User: A proline sits in a loop, among several acidic residues, on the DUF3298 and DUF4163 domain-containing protein from Acetobacterium wieringae. I have an antibody Fv design for that site.

Target: MTYNNNNIISVTQEQYRYSGGAHGNTTQTAHSFGTKTGDELLLGDLLAIPDNQISAKLTAEFQQLKNSDPRYSDIDLTAIASKLGANSPYYLTATGVCVFFNPYEVAYGAVGRVELIIPYTRTDLLVDVETLI

Starting design: VH: QVQLVQSGAEVKKPGASVKVSCKASGYTFTDYGITWVRQAPGQGLEWMGWIDKKYDLINYAQRLQGRVTMTTDTSTSTAYMELRSLRSDDTAVYYCARSGNIGVRDERGRLDPWGQGTLVTVSS VL: DIQMTQSPSSLSASVGDRVTITCRASQSIINFLNWYQQKPGKAPKLLISAASKLQSGVPSRFSGSGSGTDFTLTISSLQPDDFATYYCQQARRSSYTFGQGTKLEIK

This is the structural model for those sequences.
């Protein structure tokens, strides 16, 4: 899956593995690049947040998601906080930056991929991605 | 005209604390952050940390963590930097500077203007 | 923290010379680099942001270039007012660290 938001392109890759249970596991990787220079952009580059505050600020967003989305009522906020950082996987969508965890990382496998979309209108969390590069 | 005016020079003994003020004028104080930078005699610039009311953020240089506190008073458009448990190697000129918006490429980390500096001397 | 290394640490030059100062980052900072000028007893002054964007009121003889890890500040024809210490500063990641400085002296 790819996404182009004028100056940034996101590339995703999925891998399916089956290892003997009732269901296989699909994992996703994602990378984003400036279209002019090809430099890889990390999540921390898109956030209006210093690196050492990324975990706390975004865990609060996952807590809001846990409280409002029945799919995610059982996500593990402690696991989320321990894994979030400037290098956390993300991709761009039409409406925002999607930060994600693969199955089993922060929830039961039946939940699947856990995804938080930070809308581009959240100027308290995101830089203006149109002018970053 | 955008201007930052700092408090006067101070002489301190080891173990004491110092609090330097930085009064801003000529712009909307809450639209920008304040960065503190120090310069020991004959040495280069050392980034100390910043406070940004727009993003509700405070960030300190790791080597100063636990000894430094940065605050603002929006009613007086004044920023403060307090450094505790002073040592002789804290002798420096302490600058405040207006920080640009971290969300804008041309402004990220951008420091303009700077205060005039405050000499803090720590001697026994 | 991202470390910034300037070279040379000092140089002597004459009015009219072309001067080049370099700055190297310990990891890629894309183009998030600022340049400052500081004269003795004065606060630093911002010259260039985003590696190459000249600030208002800064003479056009100053220019900046580079991306990734290697950056240069160039003064095309040195003037008497340009004798100062110059600092680069990375602006990709907090703590926005400075290079150690380059002192430019009159020959």

How do they meet?

Reply: The structures are predicted and the binding outcomes are computed from their interfaces, so neither is measured. Numbering is sequential along each chain.

Heavy W50, L57 and N59 in CDR-H2 gather around target P50, while CDR-H3 reaches target A48 and the C-terminal end. In CDR-L3, light R92 and R93 pair with target D45 and D51.

User: Light R92 has that salt bridge to target D45 and a hydrogen bond to the target E40 backbone. Is R to H at light position 92 better, worse or the same?

Reply: Worse in the prediction, so the starting design remains the baseline. Histidine hydrogen-bonds to target D45, but the salt bridge and backbone bond disappear. It is probably too short and too weakly charged to replace arginine.

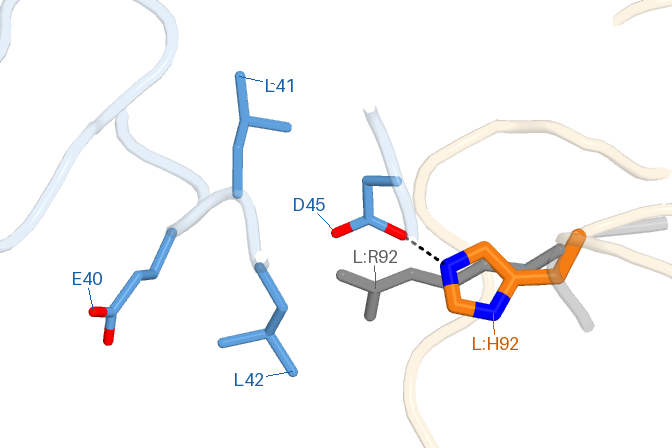
R to H at light position 92 near target E40 and D45, with the old side chain gray, the new one orange and target residues blue. Only one of the repeated predictions is pictured each time, with dashes for its possible hydrogen bonds; the text goes by what most predictions agree on, which may be fewer bonds.

User: Heavy I58 hydrogen-bonds through its backbone to target Q53. Does I to V at position 58 make a stronger or weaker predicted binder?

Reply: Neither; it is predicted to bind about equally, and the baseline stands. The bond persists, as expected for a contact that needs no particular side chain.

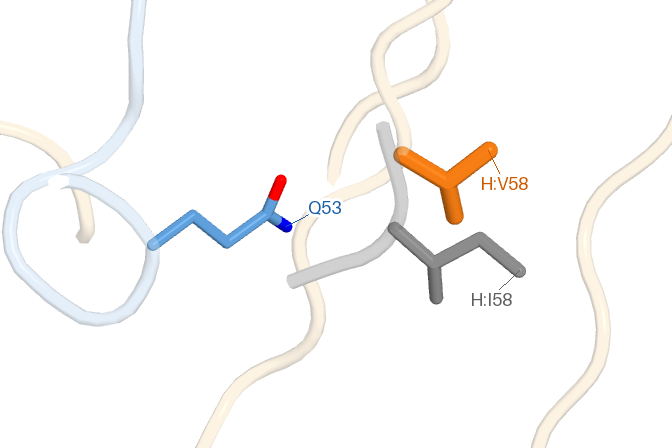
I to V at heavy position 58, beside target Q53.

User: Heavy K54 has no consistent target contact, and light I30 rests against target D39 and I133. Is K to L at heavy position 54, with I to Y at light position 30, beneficial, detrimental or neutral?

Reply: Strongly detrimental to predicted binding, so neither is kept. The variant cannot be placed reliably on the target, leaving its contacts unknown and the blame unassigned.

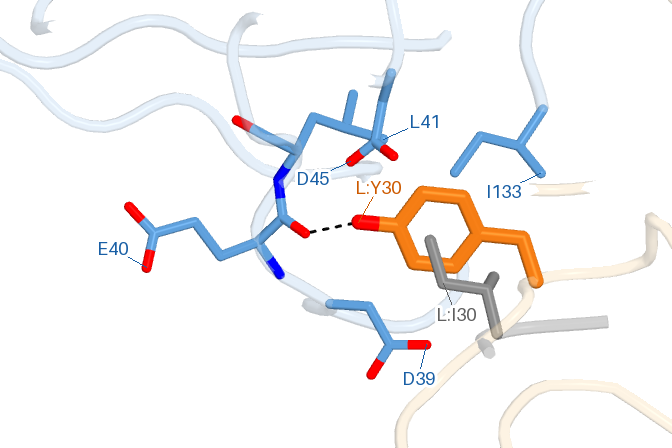
I to Y at light position 30, near target D39 and I133.

User: In CDR-H3, heavy I102 lies against target A48, and heavy G103 grazes target V127 and D128. Is I to Y at position 102, with G to K at position 103, better, worse or the same?

Reply: Better, as modelled, and both enter the baseline. Tyrosine keeps the contact with target A48. Lysine also touches it, hydrogen-bonds to the target T123 backbone and pairs backbone to backbone with target D128. These bonds may anchor the loop, though neither substitution is tested alone.

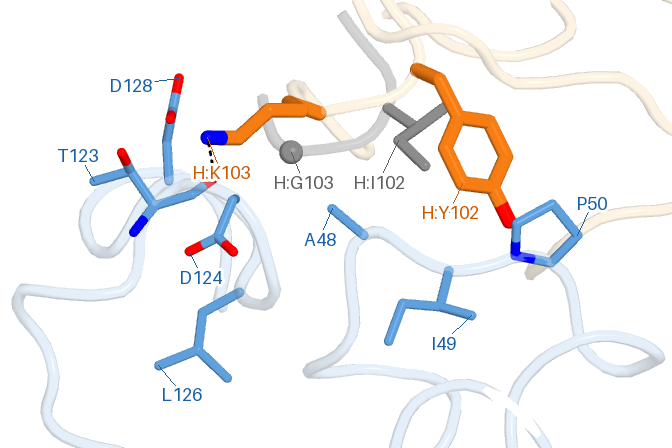
I to Y at heavy position 102 and G to K at 103, near target A48, T123 and D128.

User: Light S94 now touches target P50 and hydrogen-bonds to the target D51 backbone. Is the variant with S to L at position 94 expected to bind more strongly or more weakly?

Reply: More weakly, by prediction, so serine stays. Leucine still meets target P50 but loses the hydrogen bond, suggesting that a small polar side chain suits this spot.

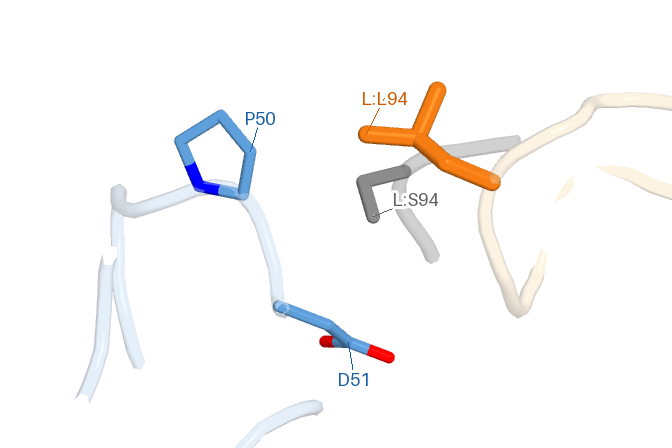
S to L at light position 94, beside target P50 and D51.

User: Heavy I58 still offers its backbone to target Q53. Is I to L at position 58 beneficial, detrimental or neutral?

Reply: Neutral in the prediction, and isoleucine stays. The bond survives and heavy L57 gains contact with target P50. Similar aliphatic side chains seem interchangeable here.

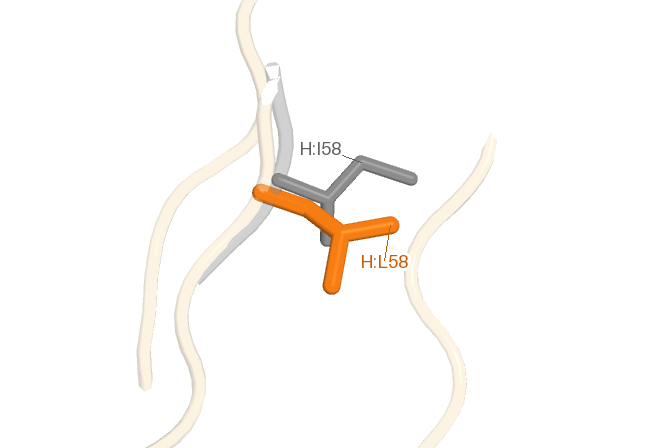
I to L at heavy position 58, with no target residue close enough to draw.

User: Light R93 touches target G44 and forms salt bridges with target D45 and D51. Is R to Y at position 93 better, worse or the same?

Reply: Better for predicted binding, and tyrosine joins the baseline. It gives up those salt bridges and settles against target L42, as does light R92. Heavy R105 gains a backbone hydrogen bond to target T131, and heavy R108 bonds to the target L47 backbone. Nonpolar packing and these adjustments may outweigh the lost charge pairs.

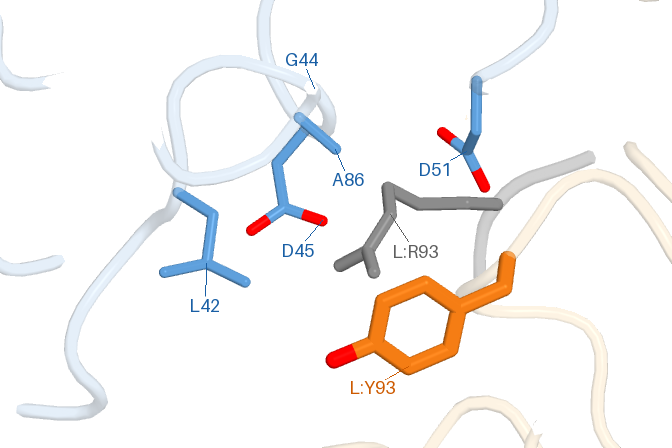
R to Y at light position 93, near target L42, D45 and D51.

User: Heavy D106 only brushes target T131. Does D to Q at position 106 give a stronger or weaker predicted binder?

Reply: A stronger one, as computed, so glutamine is carried forward. It merely skims target T131 and I133, which does not explain the gain. Removing a negative charge near an acidic surface may help.

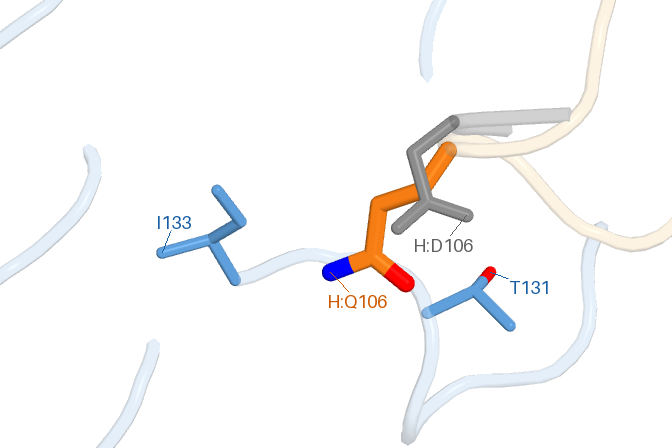
D to Q at heavy position 106, near target T131 and I133.

User: Heavy L57 grazes target A48 and P50, while heavy R110 has no lasting target contact. Is L to F at position 57, with R to W at position 110, beneficial, detrimental or neutral?

Reply: Strongly detrimental in the prediction, and both are dropped. Phenylalanine meets target P50, heavy N59 shifts from that proline to target N52, and heavy I58 trades target Q53 for N52. Tryptophan finds no regular partner on the target. This pair alone cannot separate the two effects.

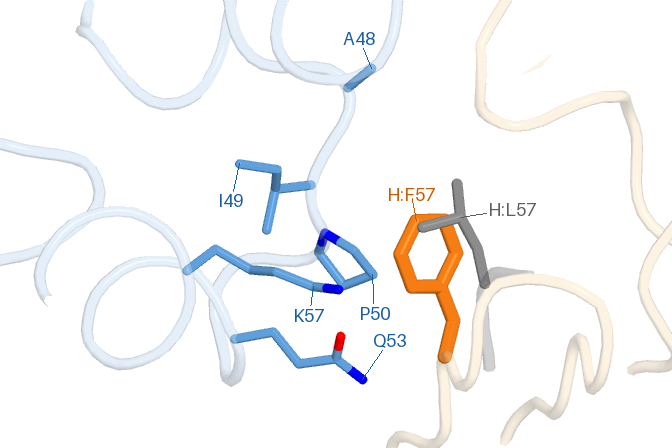
L to F at heavy position 57, near target P50 and Q53.

User: Light R92 now touches target L42, besides D45 and the E40 backbone. Is R to K at light position 92 better, worse or the same?

Reply: Worse, as modelled, so arginine stays. Lysine keeps the packing and salt bridge but loses the bond to target E40, and heavy R105 loses contacts too. Histidine also misses that bond, so arginine's branched tip probably matters beyond its charge.

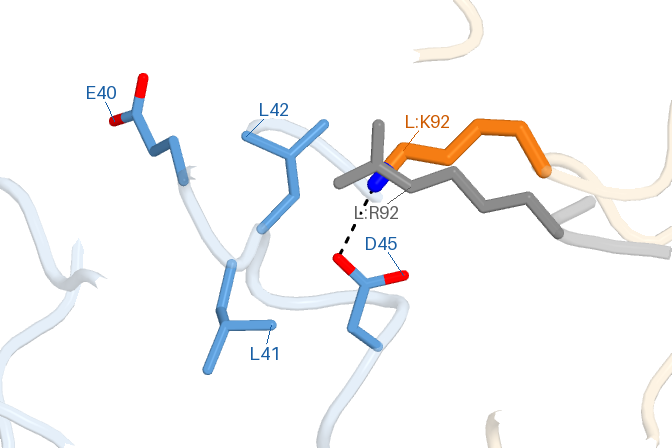
R to K at light position 92, beside target E40, L42 and D45.

User: Heavy L57 skims target A48 and P50, and light N31 has no stable target contact. Does L to F at heavy position 57, with N to K at light position 31, strengthen or weaken predicted binding?

Reply: It weakens predicted binding, leaving the baseline unchanged. The new lysine does not engage the target. Phenylalanine again replaces heavy N59 against target P50, and heavy K103 loses its hydrogen bonds to target L126 and D128. That rearrangement may be the cost.

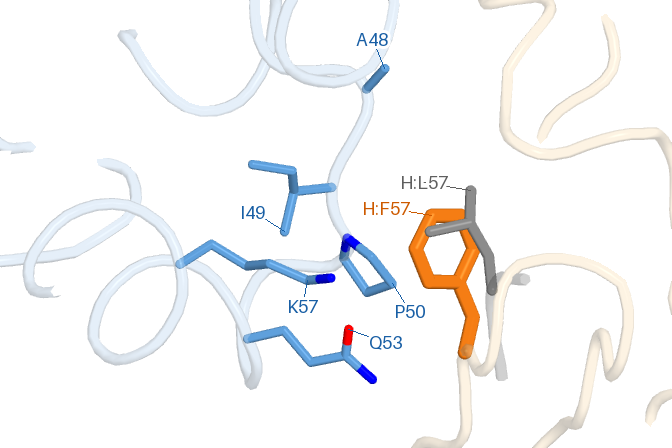
L to F at heavy position 57, near target A48 and P50.

User: Given leucine's faint contact with target A48 and P50, is L to F at heavy position 57 alone beneficial, detrimental or neutral?

Reply: Detrimental, by prediction, so leucine stays. The ring covers target A48, I49 and P50, yet heavy N59 leaves the proline and heavy K103 loses its bond to target L126. The added bulk seems to displace useful neighbors. The steeper drop with tryptophan at heavy position 110 suggests that substitution adds harm.

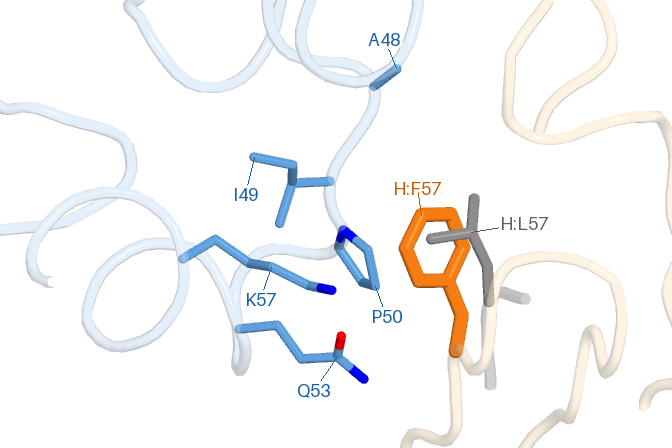
L to F at heavy position 57, beside target A48, I49 and P50.

User: Heavy R105 forms a salt bridge with target D45, bonds to its backbone and holds target T131. Light Y93 rests on target L42. Is R to N at heavy position 105, with Y to I at light position 93, better, worse or the same?

Reply: Worse in the prediction, and neither is kept. Asparagine retains the bond to the target D45 backbone and touches target V127 and L132, but loses the salt bridge and target T131. Isoleucine meets target D51 instead of L42. Either substitution could be responsible.

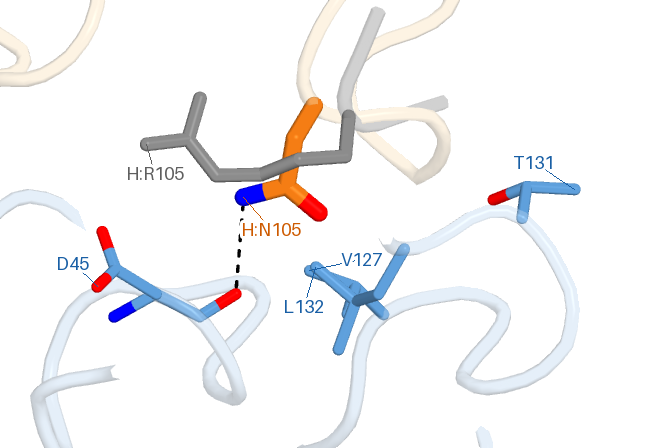
R to N at heavy position 105, near target D45, V127, T131 and L132.

User: Heavy Y102 now spans target A48, I49 and P50. Does Y to A at position 102 make a stronger or weaker predicted binder?

Reply: A much weaker one, as computed, so tyrosine stays. Alanine hardly reaches target A48 and V127. Its methyl group probably leaves bare the nonpolar patch that the ring covers.

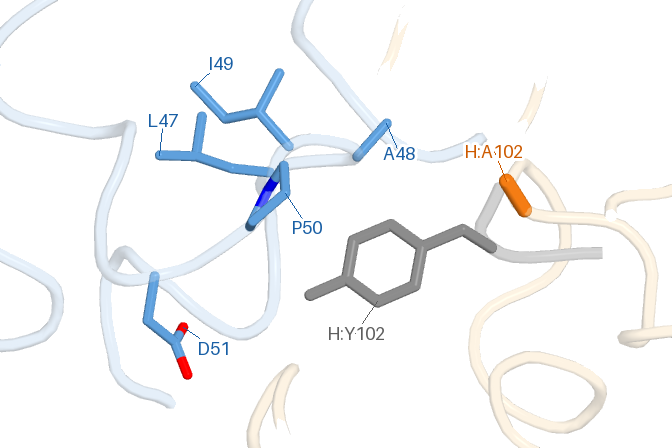
Y to A at heavy position 102, near target A48, I49 and P50.

User: Heavy L57 still brushes target A48 and P50, and heavy N101 has no persistent target contact. Is L to F at position 57, with N to L at position 101, beneficial, detrimental or neutral?

Reply: Detrimental to modelled binding, so the baseline holds. Phenylalanine covers target A48 through P50, while heavy N59 again leaves the proline and heavy K103 loses hydrogen bonds. The new leucine makes no lasting target contact and apparently offers no rescue.

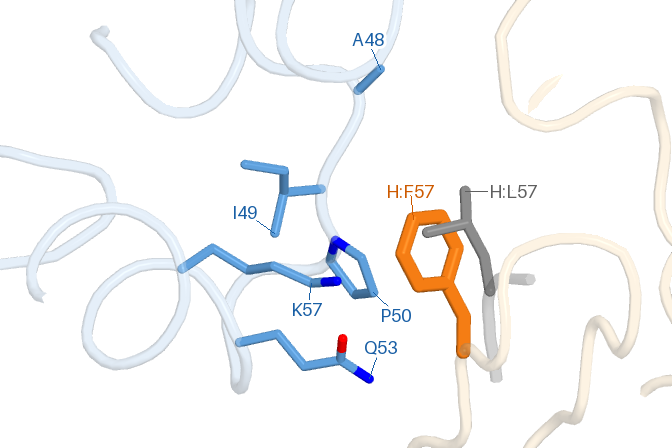
L to F at heavy position 57, with target A48, I49, P50 and Q53.

User: Which design comes out best, and what does this target want?

Reply: The best carries heavy Y102, K103 and Q106 with light Y93. It is predicted to bind far better than the start, with a confidently modelled interface.

Final design: VH: QVQLVQSGAEVKKPGASVKVSCKASGYTFTDYGITWVRQAPGQGLEWMGWIDKKYDLINYAQRLQGRVTMTTDTSTSTAYMELRSLRSDDTAVYYCARSGNYKVRQERGRLDPWGQGTLVTVSS VL: DIQMTQSPSSLSASVGDRVTITCRASQSIINFLNWYQQKPGKAPKLLISAASKLQSGVPSRFSGSGSGTDFTLTISSLQPDDFATYYCQQARYSSYTFGQGTKLEIK

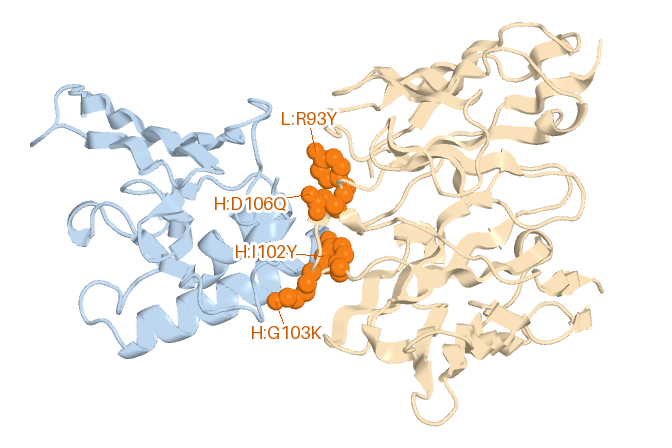
The whole final complex, with the target pale blue, the binder pale orange and side chains that differ from the start as orange spheres.

The predictions favor an aromatic ring at heavy position 102 over target A48 through P50, with heavy W50 and N59 also against the proline. They favor arginine at light position 92 for target D45 and the E40 backbone, tyrosine at light position 93 for target L42, and a small polar serine at light position 94 for target D51. Heavy K103 and R105 supply long, positive side chains to target D128 and D45, though neither is tested alone. Neutral glutamine is preferred to aspartate at heavy position 106, while heavy position 58 works through its backbone and tolerates valine or leucine.

They disfavor phenylalanine at heavy position 57, alanine at heavy position 102, leucine at light position 94, and histidine or even lysine at light position 92. Extra packing appears to be a poor trade when it displaces neighboring contacts.